Design review of a minibinder against an integron gene cassette protein

The starting design was a 68-residue minibinder with two helices, which lay against its target, an integron gene cassette protein, mainly along the second helix.

Target sequence: MPMLIEHIDAIARKKGRDVLFLDFPQRKNKNIFDLFNMDWDSLPIRQQVVAWLDQNQIEWQICGGFADENSMGVGYLGRIYVDVPFDTNDSVYQKLSNYLETPSGKMKFKGVKFCYLPLEMAMKNVHHDEPGFWERWAEDF

Starting design: DDEEEREIKEDLQNAQEAFEFHKRELKKSKKGSAERQFHFLMAIELYFEVRDLKIILATYQARKAARQ

On helix 2, binder F40, A43, I44, Y47 and F48 met a largely aromatic surface around target W134 and W137. Binder E49 and D52 formed salt bridges with target R79, as did binder R51 with target D9. Further along, binder I56 rested against target D23 and C115, and binder R63 paired with target E101. Helix 1 reached target F141 through K23, L26 and K27, and target K113 through E4.

The structures described here, like every gain or loss in binding, came from prediction and were not measured. Each design was made by changing binder residues in the best design so far and was compared with it.

The first design, E45→A + F48→Y, increased predicted affinity and became the best design so far. Both positions lie on helix 2. A45 stayed against target F36, while Y48 kept target H7 and W134, lost F66 and added a hydrogen bond to H128. Removing a carboxylate from beside an aromatic ring may have helped, as may the new bond, but the two effects were not separated.

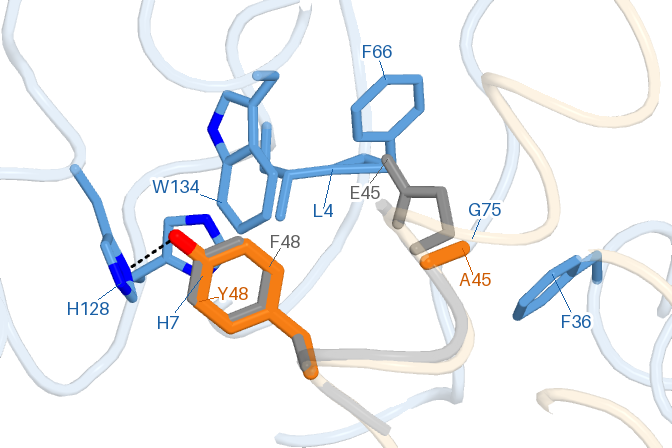
E45→A + F48→Y beside target H7, F36, F66, H128 and W134, with old side chains in gray, new ones in orange and target residues in blue. In every panel, a dashed line is a polar contact in that particular model; the text goes by what most predictions agree on, which may be fewer bonds.

With I8→A + I44→Y, predicted affinity decreased sharply. I8 on helix 1 had touched target K113, and I44 on helix 2 had sat among target F66, W134 and W137. The variant could not be placed reliably on the target, so its contacts are unknown. Tyrosine may have been too large for that aromatic cluster, though shortening I8 could also have contributed.

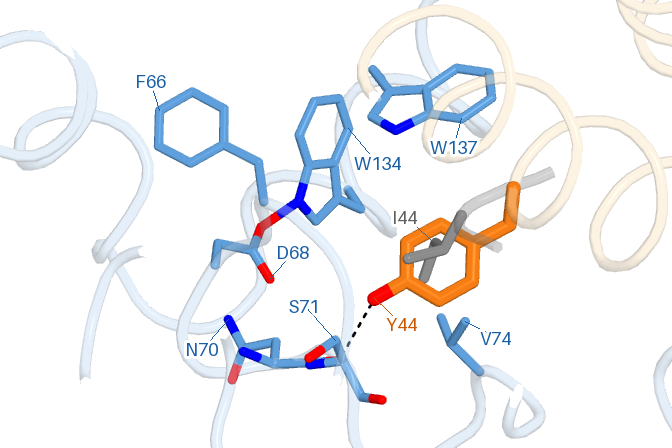
I44→Y among target F66, V74, W134 and W137.

F40→Q + R63→K, both on helix 2, left predicted affinity about the same and was not kept. Q40 retained target A138 but gave up W134 and E135. K63 preserved the salt bridge to target E101 while losing arginine's contact and backbone hydrogen bond with target F114. The lost interactions apparently mattered little in this setting.

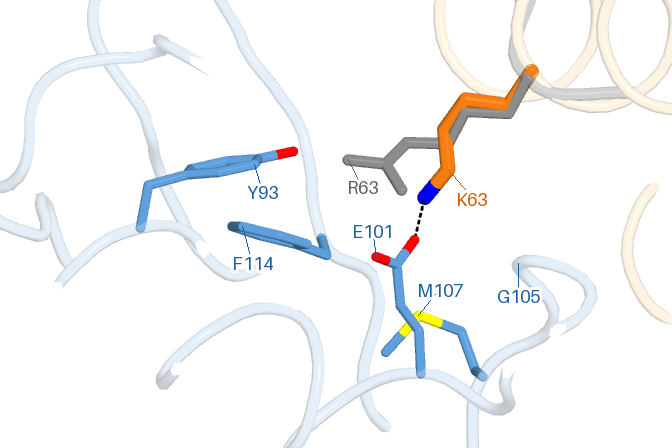
R63→K near target E101, G105, M107 and F114.

The single change L53→Y was level by the score and was set aside. Leucine at this helix 2 position only grazed target R79, and tyrosine did no more. The position seemed to lie at the margin of the interface, where a larger ring found nothing further to engage.

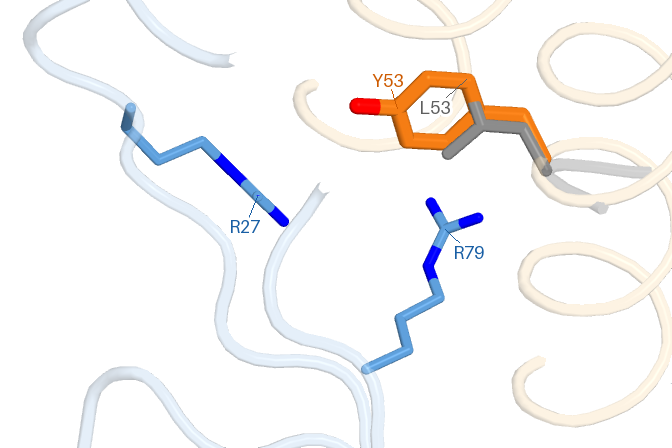
L53→Y with target R27 and R79.

For F40→H + L41→I, predicted affinity was essentially unchanged, and the best design so far stood. On helix 2, H40 kept phenylalanine's contacts with target W134, E135 and A138 and added a hydrogen bond to the W134 backbone. Position 41 exchanged target F66 for V74, and binder R67 gained a hydrogen bond to the backbone of target G105. Such bonds may bring little when they merely replace bonds to water.

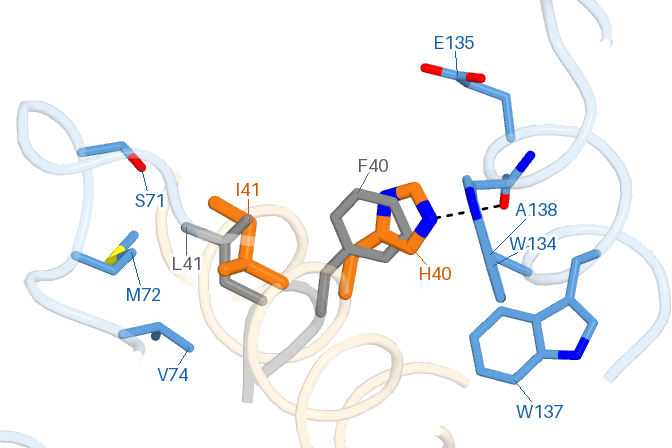
F40→H + L41→I beside target V74, W134, E135 and A138.

On helix 1, I8→V + L26→V made no appreciable difference by the score and was not carried forward. The shorter side chains still reached the same partners, target K113 for V8 and target F141 for V26, which may explain the tolerance. Elsewhere, binder E10 gained a salt bridge to target R27 and binder A43 met target F141, while binder E4 lost its close packing with target K113.

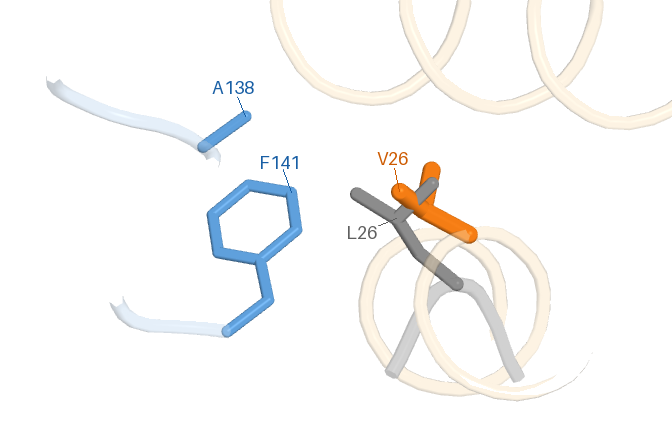
L26→V next to target A138 and F141.

The design carrying R51→E + I56→S was far inferior by the score. On helix 2, R51 had formed a salt bridge with target D9, and I56 had nestled against target F21, D23 and C115. No dependable bound arrangement emerged for the variant. Glutamate would face a like charge and serine would withdraw most of a nonpolar contact, so either change could account for the loss.

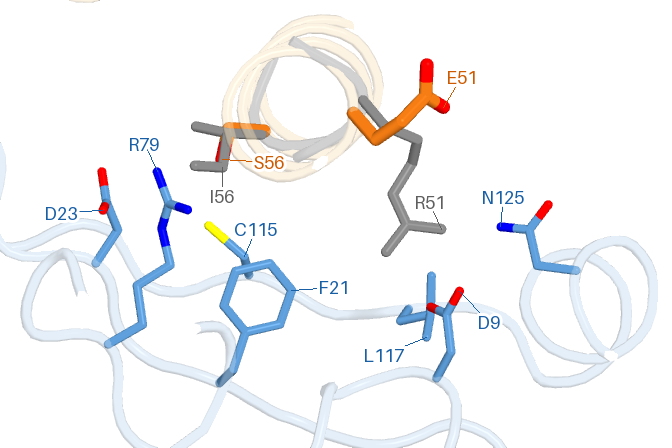
R51→E + I56→S laid onto the earlier design's pose, with target D9, F21, D23 and C115.

E4→W + Y47→L decreased predicted affinity. Near the start of helix 1, W4 lay against target M107 and K113 but could not form glutamate's salt bridge to that lysine. On helix 2, L47 kept target W134 and W137 but no longer reached H128. The added nonpolar contact seemingly did not make up for the lost charge pair, the lost ring, or both.

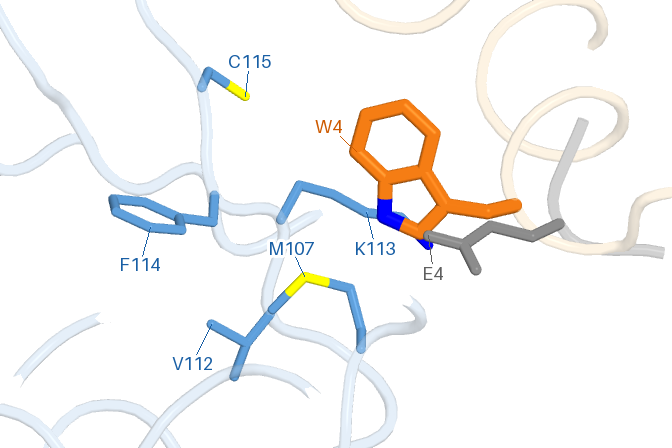
E4→W near target M107, V112 and K113.

Y48→F + R63→K came out about even by the score and was not adopted. F48 still touched target H7 and W134, without the hydrogen bond to H128. K63 this time kept the bond to the target F114 backbone and lost the salt bridge to E101. The result suggests that the hydroxyl of binder Y48 was dispensable, and hints, without isolating it, that E45→A mattered more in the first design.

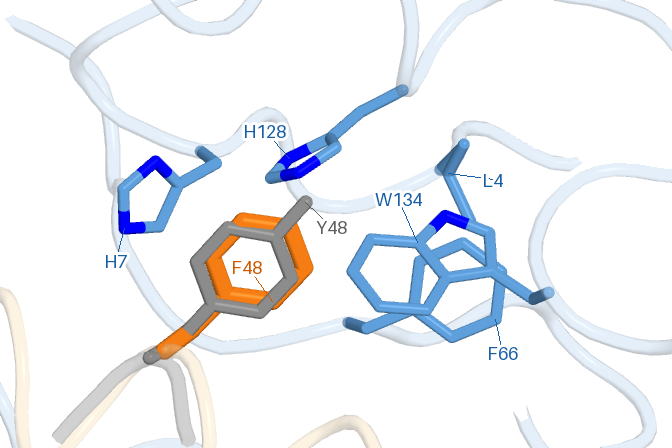
Y48→F among target H7, F66, H128 and W134.

Predicted affinity fell steeply with L46→I + I56→R, both on helix 2. L46 had contacted target I32, and I56 had occupied the site formed by target F21, D23 and C115. The variant's placement was too uncertain to read contacts from. Although target D23 offers an opposite charge, a long, charged arginine may fit poorly beside F21 and C115; a cost from the change at binder position 46 cannot be excluded.

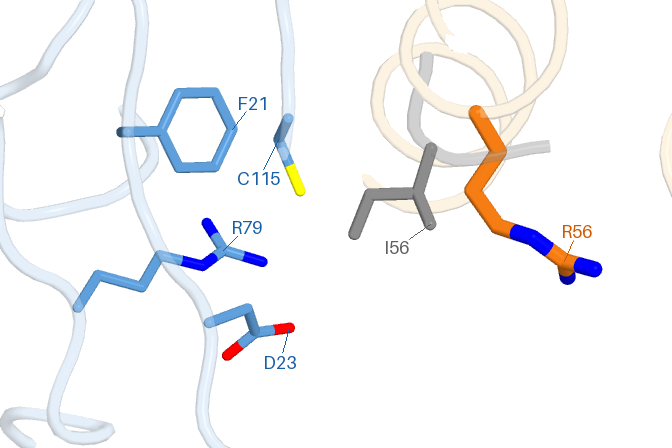
I56→R with target F21, D23, R79 and C115.

L26→Y alone was superior by the score and was carried forward. Where leucine on helix 1 had touched only target F141, tyrosine spanned both A138 and F141. Binder A43 also gained contact with target F141, and binder I56 with target K113. Since valine here had been neutral in a paired design, the likely benefit was the ring's broader coverage of the target's C-terminal end.

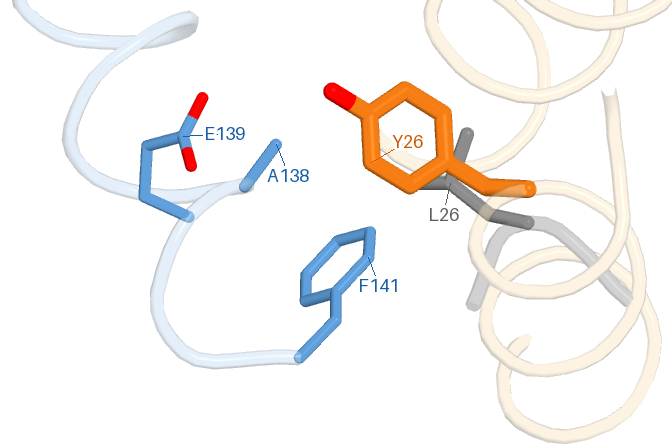
L26→Y beside target A138, E139 and F141.

Adding R51→K + T59→N on helix 2 increased predicted affinity, giving a new best design so far. K51 kept the salt bridge to target D9 but lost arginine's hydrogen bond to target H7. T59 had only brushed target F114, C115 and Y116, whereas N59 settled against C115 and Y116 and hydrogen-bonded to the Y116 backbone. That closer fit may have helped, though neither change was tested alone. There were apparent costs too: binder D52 came close to the like-charged target D9, binder L41 lost target V74, and binder Y48 lost its bond to target H128.

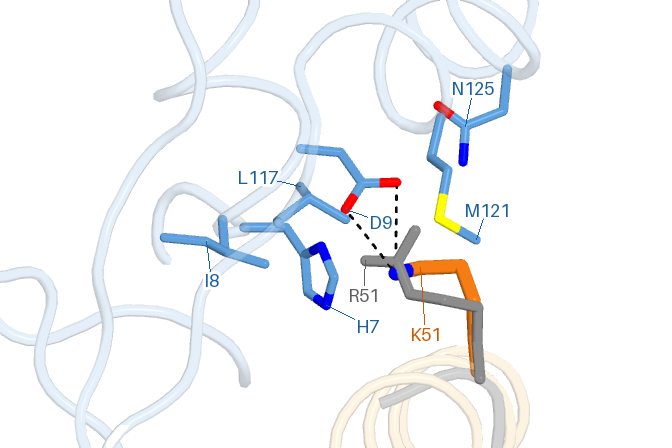
R51→K near target H7, D9, M121 and N125.

K23→M + M42→W proved inferior by the score. On helix 1, M23 added target W137 and A138 to lysine's contact with F141, while W42 on helix 2 met target F33 and F36 just as methionine had. Their neighbors rearranged: binder Y26 traded target F141 for a hydrogen bond to E139, and binder A43 lost target W137 and F141. These losses may have outweighed the gains, which also included binder F19 reaching target F141 and binder A45 reaching target V74.

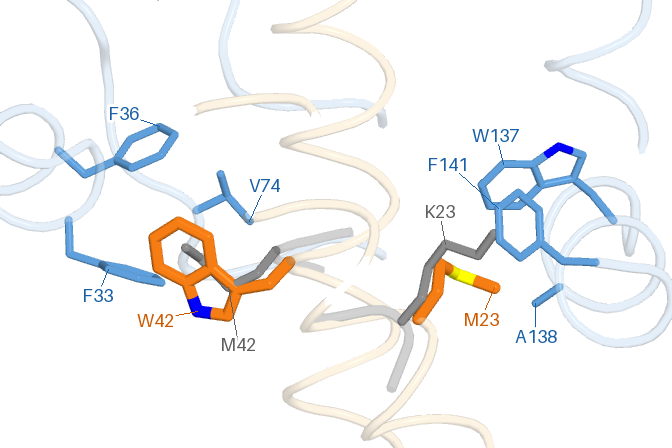
K23→M + M42→W with target F33, F36, W137, A138 and F141.

A large decrease in predicted affinity followed K27→F + I56→W. K27 on helix 1 had leaned on target F141, and I56 on target F21, D23 and C115, but the variant yielded no trustworthy complex. Tryptophan is hydrophobic, so if position 56 was responsible, that site probably selects for size and shape as well as nonpolar character.

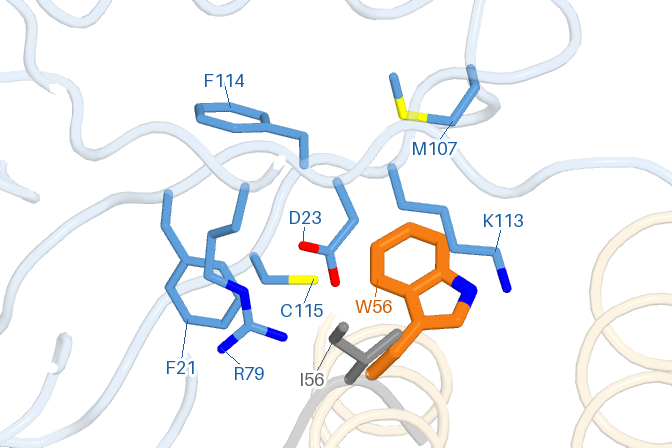
I56→W among target F21, D23, K113 and C115.

E10→Q + I56→E was also far inferior by the score, and its binding mode was unresolved. E10 on helix 1 had no consistent target partner, which makes position 56 the likelier cause. Glutamate there would bring a negative charge next to target D23 while giving up isoleucine's nonpolar fit against target F21 and C115.

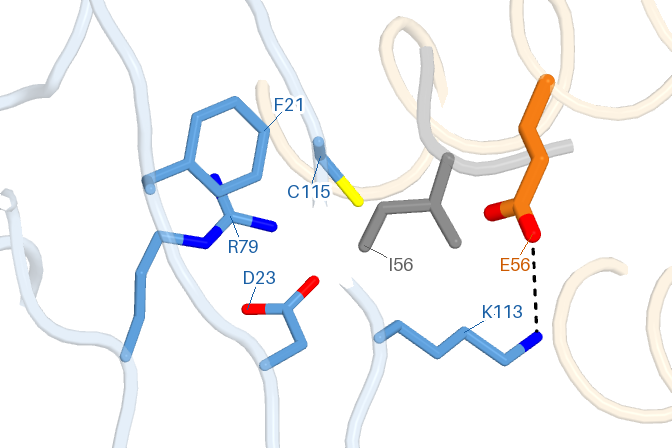
I56→E beside target F21, D23, R79 and C115.

With Y48→N + N59→T, predicted affinity increased, and this became the best design so far. The binder shifted on the target. Tyrosine at position 48 had touched target H7 and W134, whereas N48 sat against A67 in a target loop. The restored T59 lost target C115 but held the contact and backbone hydrogen bond with Y116. Binder D1 and D2 now reached target K106, and binder E4 reached target M107, while binder M42, I44 and Y47 lost target F36, F66 and H128, respectively. A small polar residue at position 48 may have allowed this new seating, in which threonine could make the bond that asparagine had made at 59.

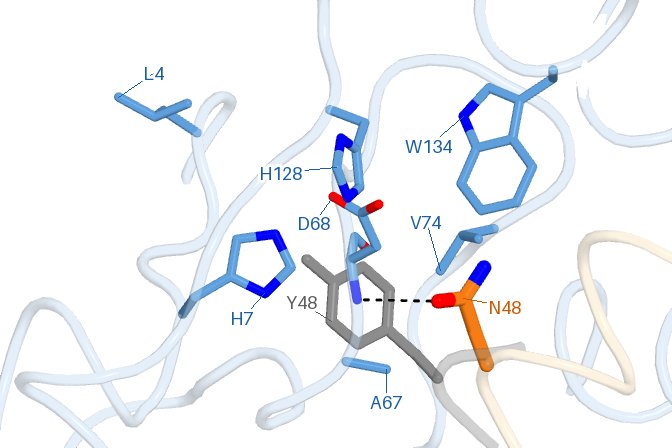
Y48→N near target H7, A67, H128 and W134.

N48→F + Y60→H, both on helix 2, decreased predicted affinity. F48 kept target A67 and added E69 and W134, but H60 held nothing steadily where tyrosine had covered target M107 and K113. Binder D2, E4 and E7 lost interactions with target K106, G111 and K113, respectively, although binder D52, T59 and R67 gained others. The looser fit around position 60 and the binder's N-terminus may explain the outcome, but the bulk at 48 could share the blame.

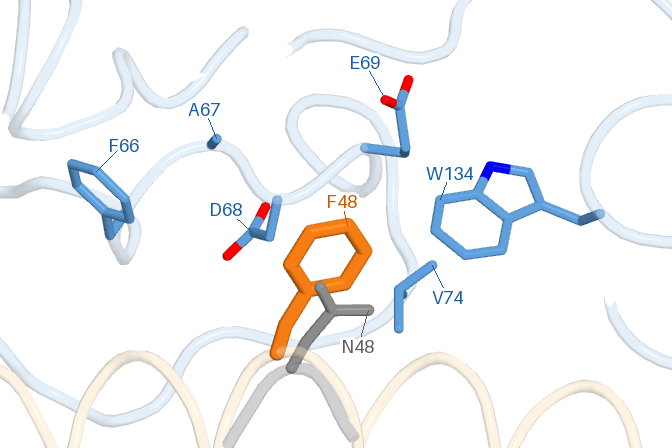
N48→F with target F66, A67, E69 and W134.

The design with D1→E + N48→L was inferior by the score. At the N-terminus, D1 had made a backbone hydrogen bond with target K106, while E1 found no lasting partner. L48 retained target A67 and added W134. Binder E4 lost its bond to the target G111 backbone, and binder R67 exchanged a backbone bond to target E101 for one to P103. Again, more nonpolar contact at position 48 came with losses far away, though again alongside a second change.

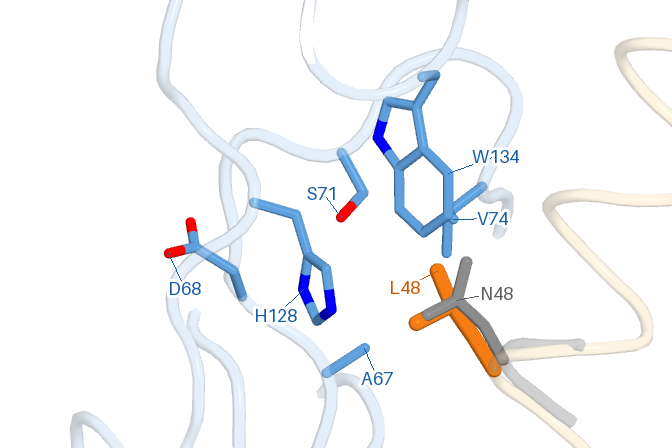
N48→L beside target A67, D68, V74 and W134.

The best design overall was the one produced by Y48→N + N59→T. It differed from the start by L26→Y + E45→A + F48→N + R51→K, was far superior to it by the score, and had a confidently predicted interface.

Final design: DDEEEREIKEDLQNAQEAFEFHKREYKKSKKGSAERQFHFLMAIALYNEVKDLKIILATYQARKAARQ

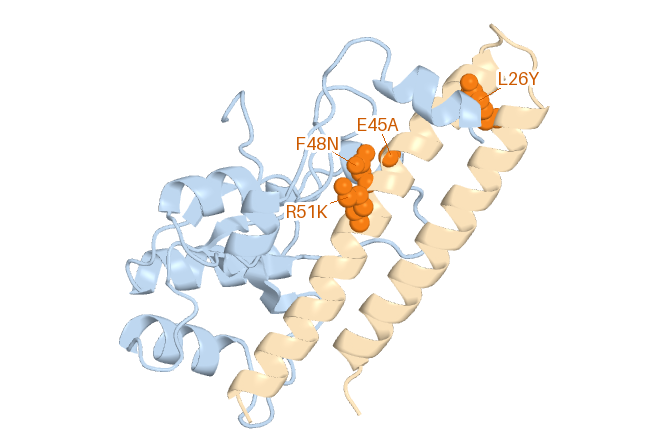
The whole final complex, with the target in pale blue, the binder in pale orange and the side chains that differ from the start as orange spheres.

Taken together, the predictions favored a long helix whose chemistry follows the target's alternating nonpolar and charged patches. Binder F38, L41, M42, A45 and L46 covered the patch of target I32, F33 and F36, where alanine at 45 seemed a better match than glutamate. Binder F40, A43, I44 and Y47 covered target W134 and W137, and tyrosine at binder position 26, against target A138 and F141, was the only gain traced to a single change. Charges were complementary: binder K51 faced target D9, binder E49 and D52 faced target R79, binder R63 faced target E101, and binder E4 and E7 faced target K113. In the final seating, the predictions favored a small polar asparagine at binder position 48, together with T59 bonding to the target Y116 backbone and Y60 lying over target M107 and K113.

Above all, the predictions favored keeping a medium-sized nonpolar isoleucine at binder position 56, since serine, arginine, tryptophan and glutamate each accompanied a large predicted loss, though always in paired designs. With the same caveat, they argued against tyrosine at 44, an acid at 51, larger nonpolar residues at 48 once the binder had shifted, and the pairs E4→W + Y47→L and K23→M + M42→W. Binder positions 40, 41, 53 and 63 tolerated the changes tried, with no predicted gain.